Researcher: The target is Mediator of RNA polymerase II transcription subunit 11, from Plasmodiidae.

Target sequence: MSDNSVSSIKRFKEITKMIETTLSQNNRVKNIMTSELYLKKKCEASLETIEHTTNQQQCYKKVSKIFIKKSKDELKNEMNDEIAQYDKHYPYLEEIRKKLVDKLANLKEQYVQAYDSIEKEANNNS

Starting nanobody: EVQLVESGGGLVQPGGSLRLSCAASGFTFSSNDAIGWVRRAPGKGEELVAYIFPAIDYTDYADSVKGRFTISADISKNTAYLQMNSLRVEDTAVYYCAKLISISSIIADHWGQGTLVTVSS

The two are predicted to dock like this:
Amino acid sequence: MSDNSVSSIKRFKEITKMIETTLSQNNRVKNIMTSELYLKKKCEASLETIEHTTNQQQCYKKVSKIFIKKSKDELKNEMNDEIAQYDKHYPYLEEIRKKLVDKLANLKEQYVQAYDSIEKEANNNS
Amino acid sequence: EVQLVESGGGLVQPGGSLRLSCAASGFTFSSNDAIGWVRRAPGKGEELVAYIFPAIDYTDYADSVKGRFTISADISKNTAYLQMNSLRVEDTAVYYCAKLISISSIIADHWGQGTLVTVSS
Repeated sequence: MSDNSVSSIKRFKEITKMIETTLSQNNRVKNIMTSELYLKKKCEASLETIEHTTNQQQCYKKVSKIFIKKSKDELKNEMNDEIAQYDKHYPYLEEIRKKLVDKLANLKEQYVQAYDSIEKEANNNS
Repeated sequence: EVQLVESGGGLVQPGGSLRLSCAASGFTFSSNDAIGWVRRAPGKGEELVAYIFPAIDYTDYADSVKGRFTISADISKNTAYLQMNSLRVEDTAVYYCAKLISISSIIADHWGQGTLVTVSS
């Protein structure tokens, strides 16, 4: 096998590994975005439920497997803070997702070029 | 009080290395935080040098430092790092650690006070 053929195969394997890594990262960021949206929606639902209680009703927050007594105002502030944190996170999560999509498109183009080079080399040697 | 404290700056010769550290105080870095290093050289604007999103082990670098700088984070130590190798005179700047809200606009909700890096023969 010539030095050029070995180099082409090494480059093709490197591109393939980079694609796999980028796909994994893209899936993981999508999962994070879905999970954070779900948590935001839980906070919004909790706020609606809290609005239907009176100030004299006891409120409890589940912490792991225990419940901690909290005032209505404390729970509302915590829920609003969590919603605000989601809204802060979303823009940079979307930026990272876009960068991963762009990187993947570029790698797929490199993949096709590397594959064509290997195929042309194989035909010339056959 | 939420603070980011940088350390590790100094004077170094071209080709040398430095490691910058950024410790969070008053809060804990989450793996879902975007942590970056921004530098400002004399007469130039801000440049986002590197950032890390630990939750997916994602890092990215400015073209000017690719292959020479490495960002990392140790969430258990509440600290981020910038390893700077093969330093050049052009890398002379004040380096700021930031907890980023926007990468493209370089907006952060927390900034460090900065640490000076001078690369000179």

Modeller: All the structures and binding outcomes here are computed predictions, not measurements.

Researcher: Numbering sequentially along each chain, what does Ile56Leu in the binder's CDR2 do?

Modeller: It is predicted to destabilize the complex severely, so the starting design remains the incumbent, our best so far. Ile56 rests against the target's Gln25, Arg28 and Val29, and its backbone hydrogen bonds to Arg28. With leucine, the binder cannot be placed reliably. The two side chains are the same size, which suggests that the position of the branch matters.

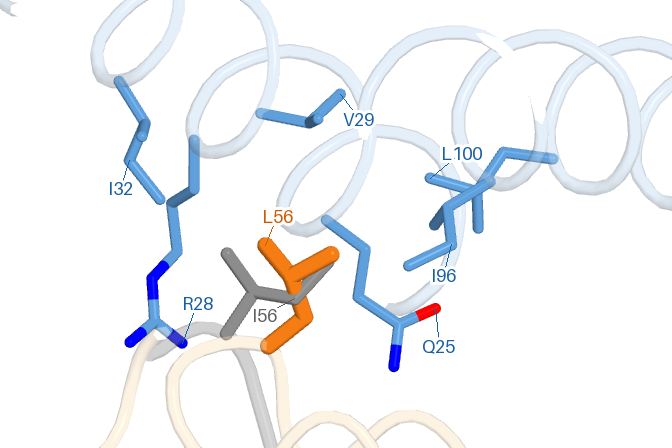
Ile56Leu, with the old side chain in gray, the new one in orange, and target residues including Gln25, Arg28 and Val29 in blue. Dashes in these pictures mark polar contacts in a single prediction; the text goes by what most predictions agree on, which may be fewer bonds.

Researcher: What about Phe53Tyr, in the same loop?

Modeller: This mutant is predicted to stabilize the complex and becomes the incumbent. Tyrosine covers the same largely hydrophobic target patch as phenylalanine: Ile32, Tyr92, Leu93 and Ile96. Elsewhere, binder Asn32 gains a hydrogen bond to target His89, and binder Asp57 a salt bridge to target Arg28. The added hydroxyl has no evident partner, so the benefit may be indirect.

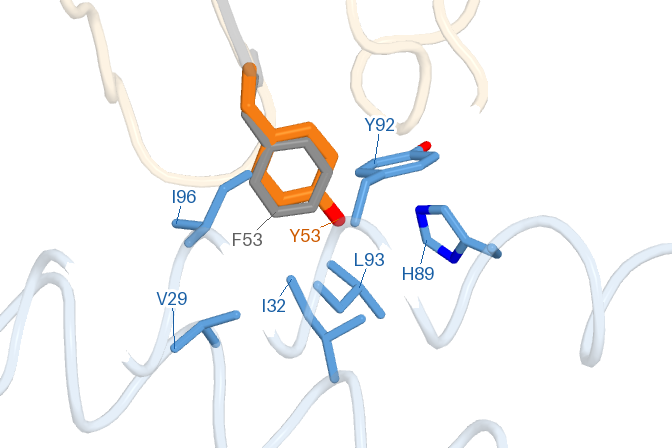
Phe53Tyr among target residues Ile32, His89, Tyr92, Leu93 and Ile96.

Researcher: How does Tyr51Val/Tyr53Pro compare with that?

Modeller: The pair is predicted to destabilize the complex greatly, and both tyrosines stay. In the incumbent, Tyr51 only grazes target Lys99, while Tyr53 lies on the hydrophobic patch. The mutant has no dependable binding arrangement. Proline removes the aromatic ring and constrains the backbone, a plausible cause, but its effect cannot be separated from valine's.

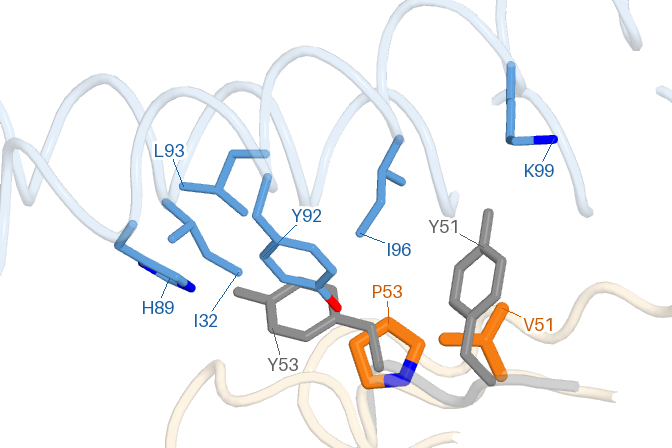
Tyr51Val/Tyr53Pro with target residues Ile32, Tyr92, Leu93, Ile96 and Lys99.

Researcher: And Tyr53Leu alone?

Modeller: Strong destabilization is predicted, so Tyr53 stays. Leucine keeps the contact with target Ile96 but gives up Ile32, Tyr92 and Leu93. Binder Asn32 settles against target Ile32 and loses its bond to His89, while binder Ile103 stops packing against target Glu95. In this background, the smaller side chain seems to cover too little of the patch.

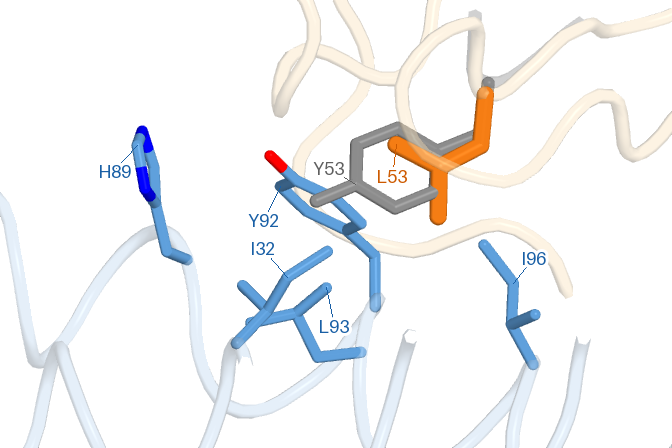
Tyr53Leu beside target residues Ile32, Tyr92, Leu93 and Ile96.

Researcher: What happens with Tyr58Met/Ile103Leu, spanning CDR2 and CDR3?

Modeller: Together they are predicted to destabilize the complex sharply, and neither is kept. Tyr58 normally lies against target Ile96 and Leu100, and Ile103 against target Tyr92, Glu95 and Ile96. The mutant's placement is too uncertain to read contacts from. Both replacements are hydrophobic, so that property alone appears insufficient at one or both positions.

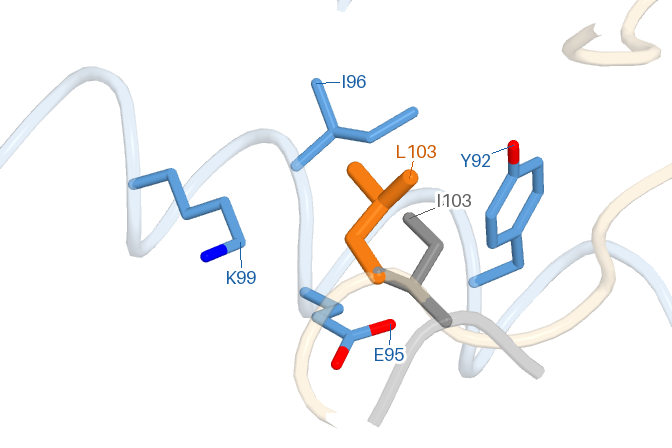
The Ile103Leu substitution with target residues Tyr92, Glu95, Ile96 and Lys99.

Researcher: What does Ile103Asn do by itself?

Modeller: It is predicted to destabilize the complex heavily and is dropped. Asparagine still meets target Tyr92, and its backbone hydrogen bonds to Glu95, but isoleucine's packing against Glu95 and Ile96 disappears. Binder Asn32 also loses its hydrogen bonds and Asp57 its salt bridge, although Ile56 gains a backbone bond to target Arg28. A polar amide is probably a poor neighbor for the target's nonpolar Ile96.

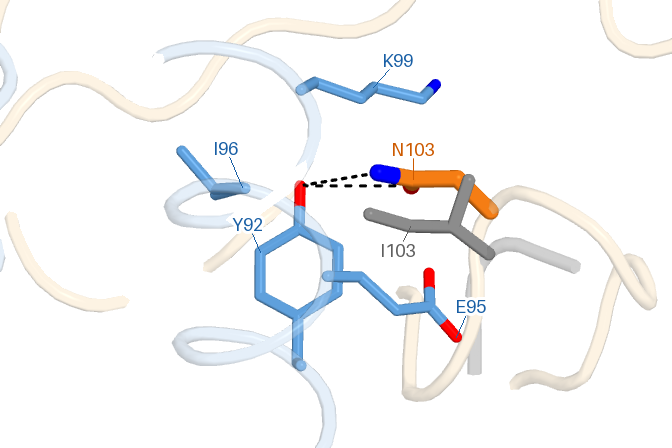
Ile103Asn near target residues Tyr92, Glu95, Ile96 and Lys99.

Researcher: How does Tyr53Met/Ser102Arg fare?

Modeller: It is predicted to stabilize the complex, and both substitutions enter the incumbent. Met53 touches less of the target patch than tyrosine, retaining Tyr92 and Ile96. In CDR3, Ser102 only skimmed target Glu95, whereas the longer arginine lies against Pro91 and hydrogen bonds to the backbone of Lys88. Binder Asn32, Ala34 and Tyr51 gain contacts with target Ile32, Tyr92 and Ile96, respectively. Arginine's reach may help, but neither substitution can be credited alone.

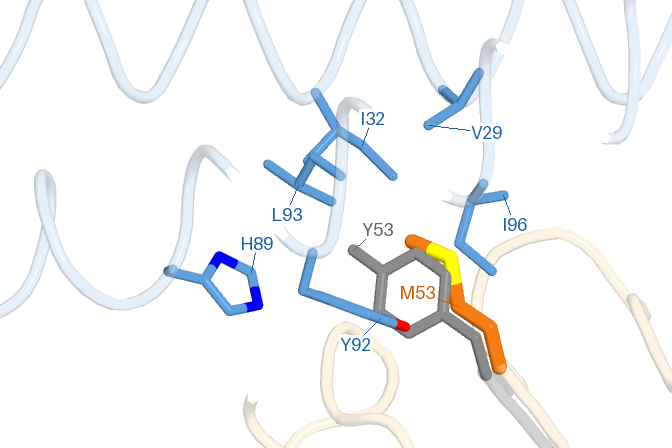
The Tyr53Met substitution with target residues Ile32, Tyr92, Leu93 and Ile96.

Researcher: What about Ala55Tyr in CDR2?

Modeller: A large destabilization is predicted, so alanine stays. Ala55 sits just within reach of target Arg28 and Ile32, and with tyrosine no trustworthy arrangement emerges. There may be too little room for a ring here, though there are no mutant contacts to confirm that.

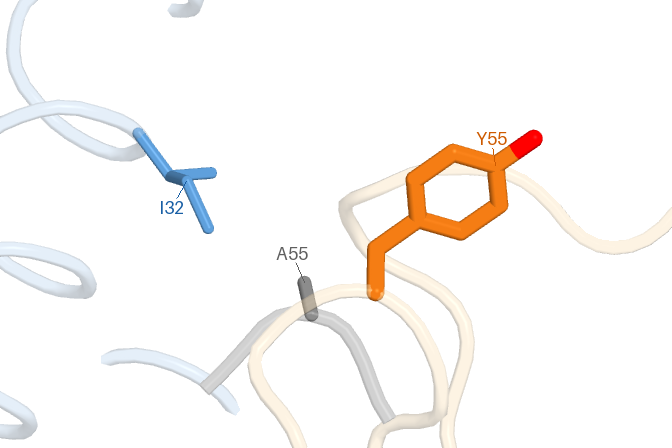
Ala55Tyr next to target Ile32.

Researcher: And next door, Ile56Phe?

Modeller: This too is predicted to destabilize the complex severely, leaving the incumbent unchanged. Ile56 nestles against target Arg28 and Val29, with its backbone bonded to Gln25 and Arg28. Phenylalanine leaves the binder's position unresolved. Taken with the leucine result, that suggests a site sensitive to shape.

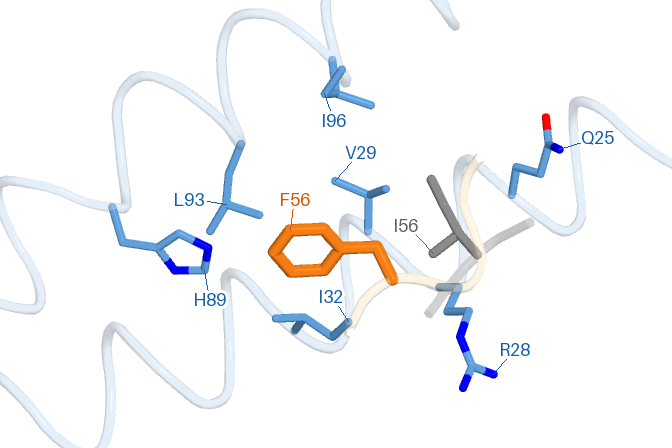
Ile56Phe among target residues Gln25, Arg28, Val29 and Ile32.

Researcher: What does Met53Leu do, now that the binder carries Arg102?

Modeller: Predicted stability is about the same, and Met53 is retained. Methionine contacts target Tyr92 and Ile96, while leucine contacts Leu93 and Ile96. Hydrogen bonds from binder Asn32, Ala34 and Arg102 disappear at no clear cost. Leucine's earlier comparison was against tyrosine, with Ser102 present, so the verdict on a residue can depend on both what it replaces and what surrounds it.

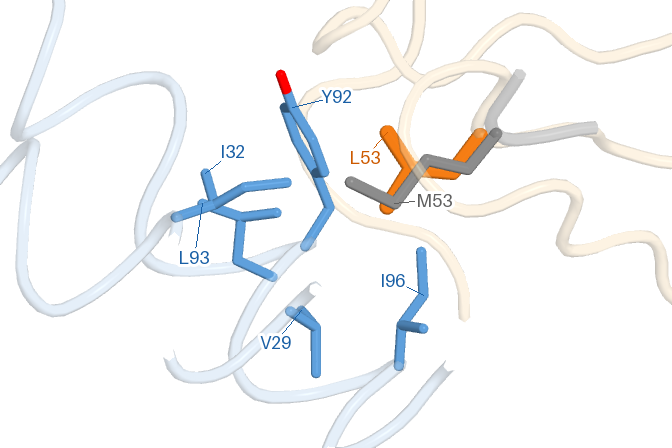
Met53Leu with target residues Ile32, Tyr92, Leu93 and Ile96.

Researcher: How about Asp33Ile/Arg102Lys, in CDR1 and CDR3?

Modeller: The pair is predicted to leave stability essentially unchanged and is not carried forward. Binder position 33 only brushes the target with either residue. Lysine keeps arginine's contact with target Pro91 but lacks its bond to Lys88. Binder Asp60 gains a salt bridge to target Lys99 and binder Ile101 a backbone bond to target Tyr92, while Asn32, Ala34 and Tyr51 on the binder lose contacts. These changes may offset one another.

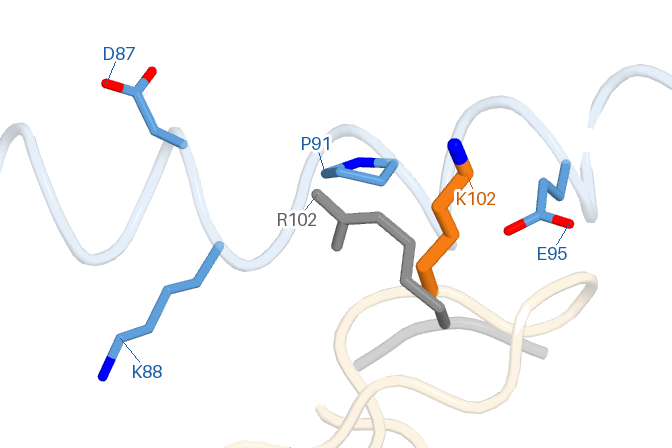
The Arg102Lys substitution with target residues Asp87, Lys88, Pro91 and Glu95.

Researcher: What happens with Ala34Val in CDR1?

Modeller: Valine is predicted to stabilize the complex, making this mutant the incumbent. Both residues lie against target Tyr92, and valine's extra methyl groups may fit the ring more snugly. That is only an inference, because the contacts do not explain the gain: alanine's backbone bond to Tyr92 goes, and binder Asn32, Tyr51 and Met53 also give up interactions.

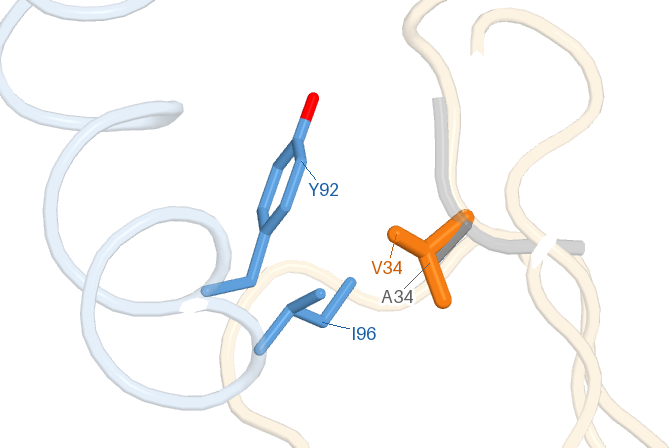
Ala34Val beside target residues Tyr92 and Ile96.

Researcher: And Ile56Tyr/Tyr58Ala?

Modeller: The combination is predicted to destabilize the complex drastically and is set aside. It puts a bulky ring where Ile56 meets target Arg28 and Val29, and removes the ring that covers target Ile96 and Leu100. No reliable binding geometry results, and either substitution could be responsible.

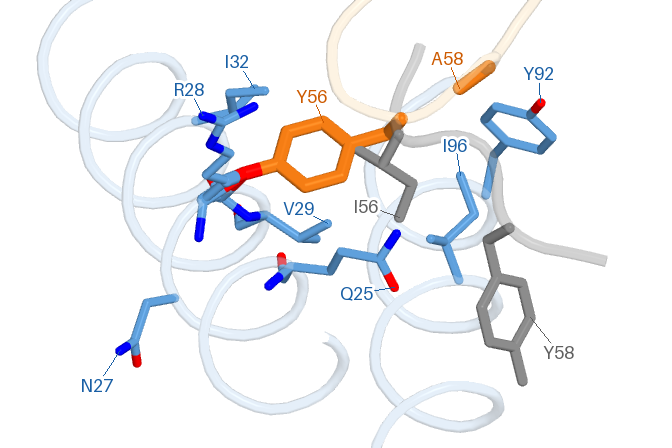
Ile56Tyr/Tyr58Ala with target residues Gln25, Arg28, Val29 and Ile96.

Researcher: What does Met53Val do?

Modeller: The prediction is a strongly destabilized complex, so methionine stays. In this incumbent, Met53 reaches target Leu93 and Ile96, whereas valine scarcely reaches Ile96. Binder Ile56 also rearranges its target contacts, packing against Gln25 and Ile96 but losing its Arg28 packing and its backbone bond to Gln25. Valine is probably too short for this patch.

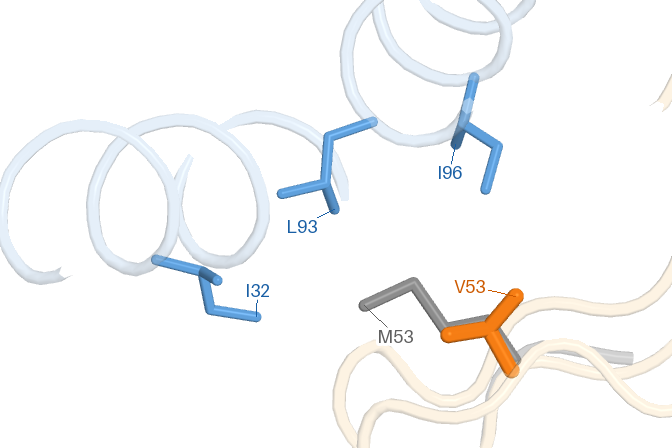
Met53Val near target residues Ile32, Leu93 and Ile96.

Researcher: How does Tyr58Ala fare on its own?

Modeller: Even alone, it is predicted to destabilize the complex greatly, and Tyr58 is kept. The binder has no convincing placement once that side chain shrinks to a methyl group. This points to tyrosine's broad contact with the target's nonpolar Ile96 and Leu100 as a major support of the interface.

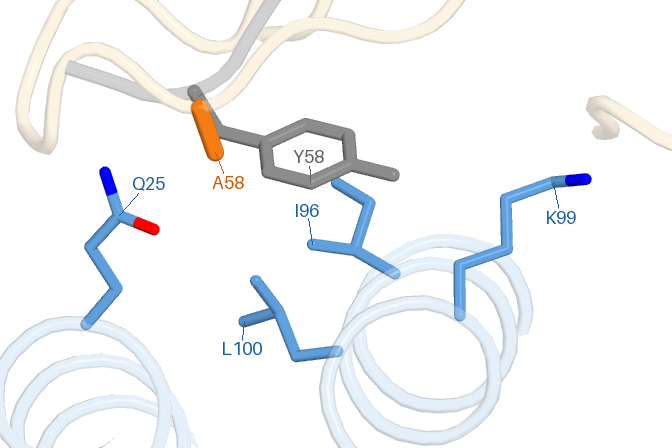
Tyr58Ala with target residues Gln25, Ile96, Lys99 and Leu100.

Researcher: What about Asp57Gln, also in CDR2?

Modeller: It is predicted neither to stabilize nor to destabilize the complex appreciably, so Asp57 remains. Both residues hydrogen bond to target Gln25 through their backbone, which probably explains why the side chain can lengthen and lose its charge with little effect.

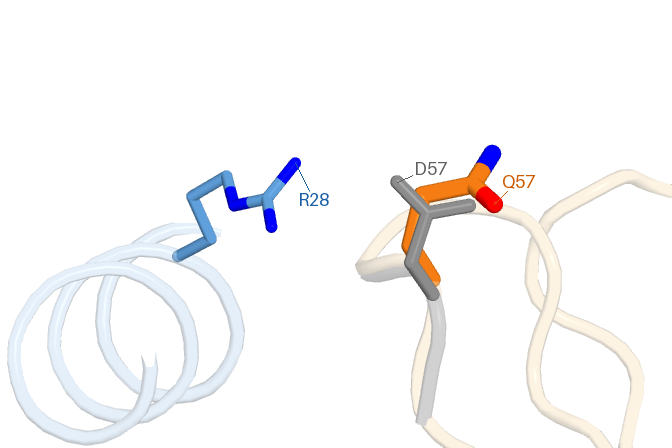
Asp57Gln next to target Arg28.

Researcher: And Ile56Thr?

Modeller: Threonine is predicted to destabilize the complex severely, and the incumbent stands. Isoleucine sits against target Arg28 and Val29 with a backbone bond to Gln25, while the mutant cannot be positioned with confidence. Threonine branches at the same carbon but is smaller and polar, so branching alone seems insufficient without the nonpolar bulk.

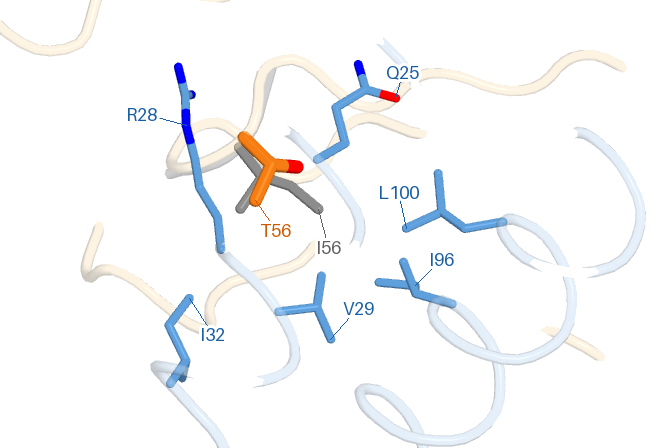
Ile56Thr among target residues Gln25, Arg28, Val29 and Ile32.

Researcher: What happens with Arg102Gln?

Modeller: The complex is predicted to be about as stable as before, and Arg102 stays. Arginine lies against target Pro91, while glutamine makes only glancing contact with Pro91 and Glu95. Neither positive charge nor close packing appears essential at this position.

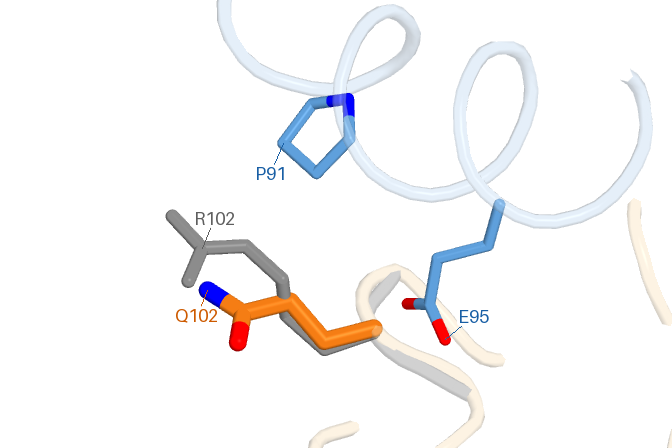
Arg102Gln beside target residues Pro91 and Glu95.

Researcher: Which design comes out best overall?

Modeller: The incumbent, which carries Ala34Val/Phe53Met/Ser102Arg relative to the start. It is predicted to form a far more stable complex than the starting nanobody, and its interface is modelled with confidence.

Final sequence: EVQLVESGGGLVQPGGSLRLSCAASGFTFSSNDVIGWVRRAPGKGEELVAYIMPAIDYTDYADSVKGRFTISADISKNTAYLQMNSLRVEDTAVYYCAKLIRISSIIADHWGQGTLVTVSS

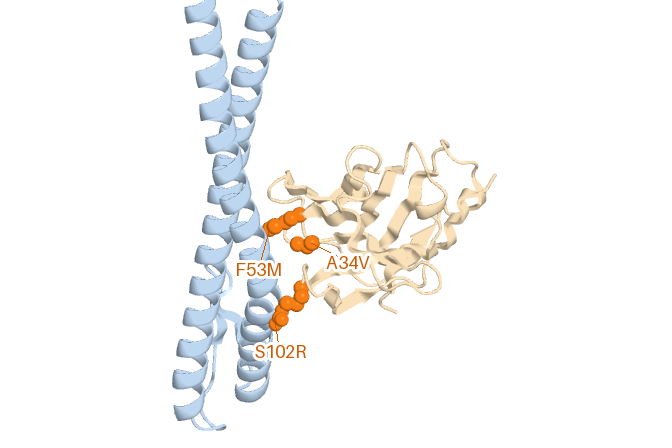
The whole final complex, with the target in pale blue, the binder in pale orange, and the side chains that differ from the start as orange spheres.

Researcher: So what does this target want from a binder?

Modeller: The predictions favor well-fitted hydrophobic side chains against its helices, especially from CDR2. At binder position 56, facing target Arg28 and Val29, they favor isoleucine over leucine, phenylalanine or threonine. At 58 they favor tyrosine across target Ile96 and Leu100, and at 103, isoleucine against target Tyr92, Glu95 and Ile96. Position 53 seems to need enough reach to cover the patch around target Ile96. Tyrosine does best of those tried alongside Ser102, while methionine and leucine are comparable alongside Arg102. At 34, valine is preferred to alanine against target Tyr92.

Polar contacts surround this core in the final model. Binder Asp60 and Asp109 form salt bridges with target Lys99 and Lys88, respectively, and binder Ser104 hydrogen bonds to target Glu95, though no substitution tests these directly. Binder positions 57 and 102 look more forgiving, since each accepts glutamine.

The predictions argue against a bulky ring at binder position 55, a reshaped side chain at 56, short side chains at 53 or 58, and a polar replacement such as asparagine at 103.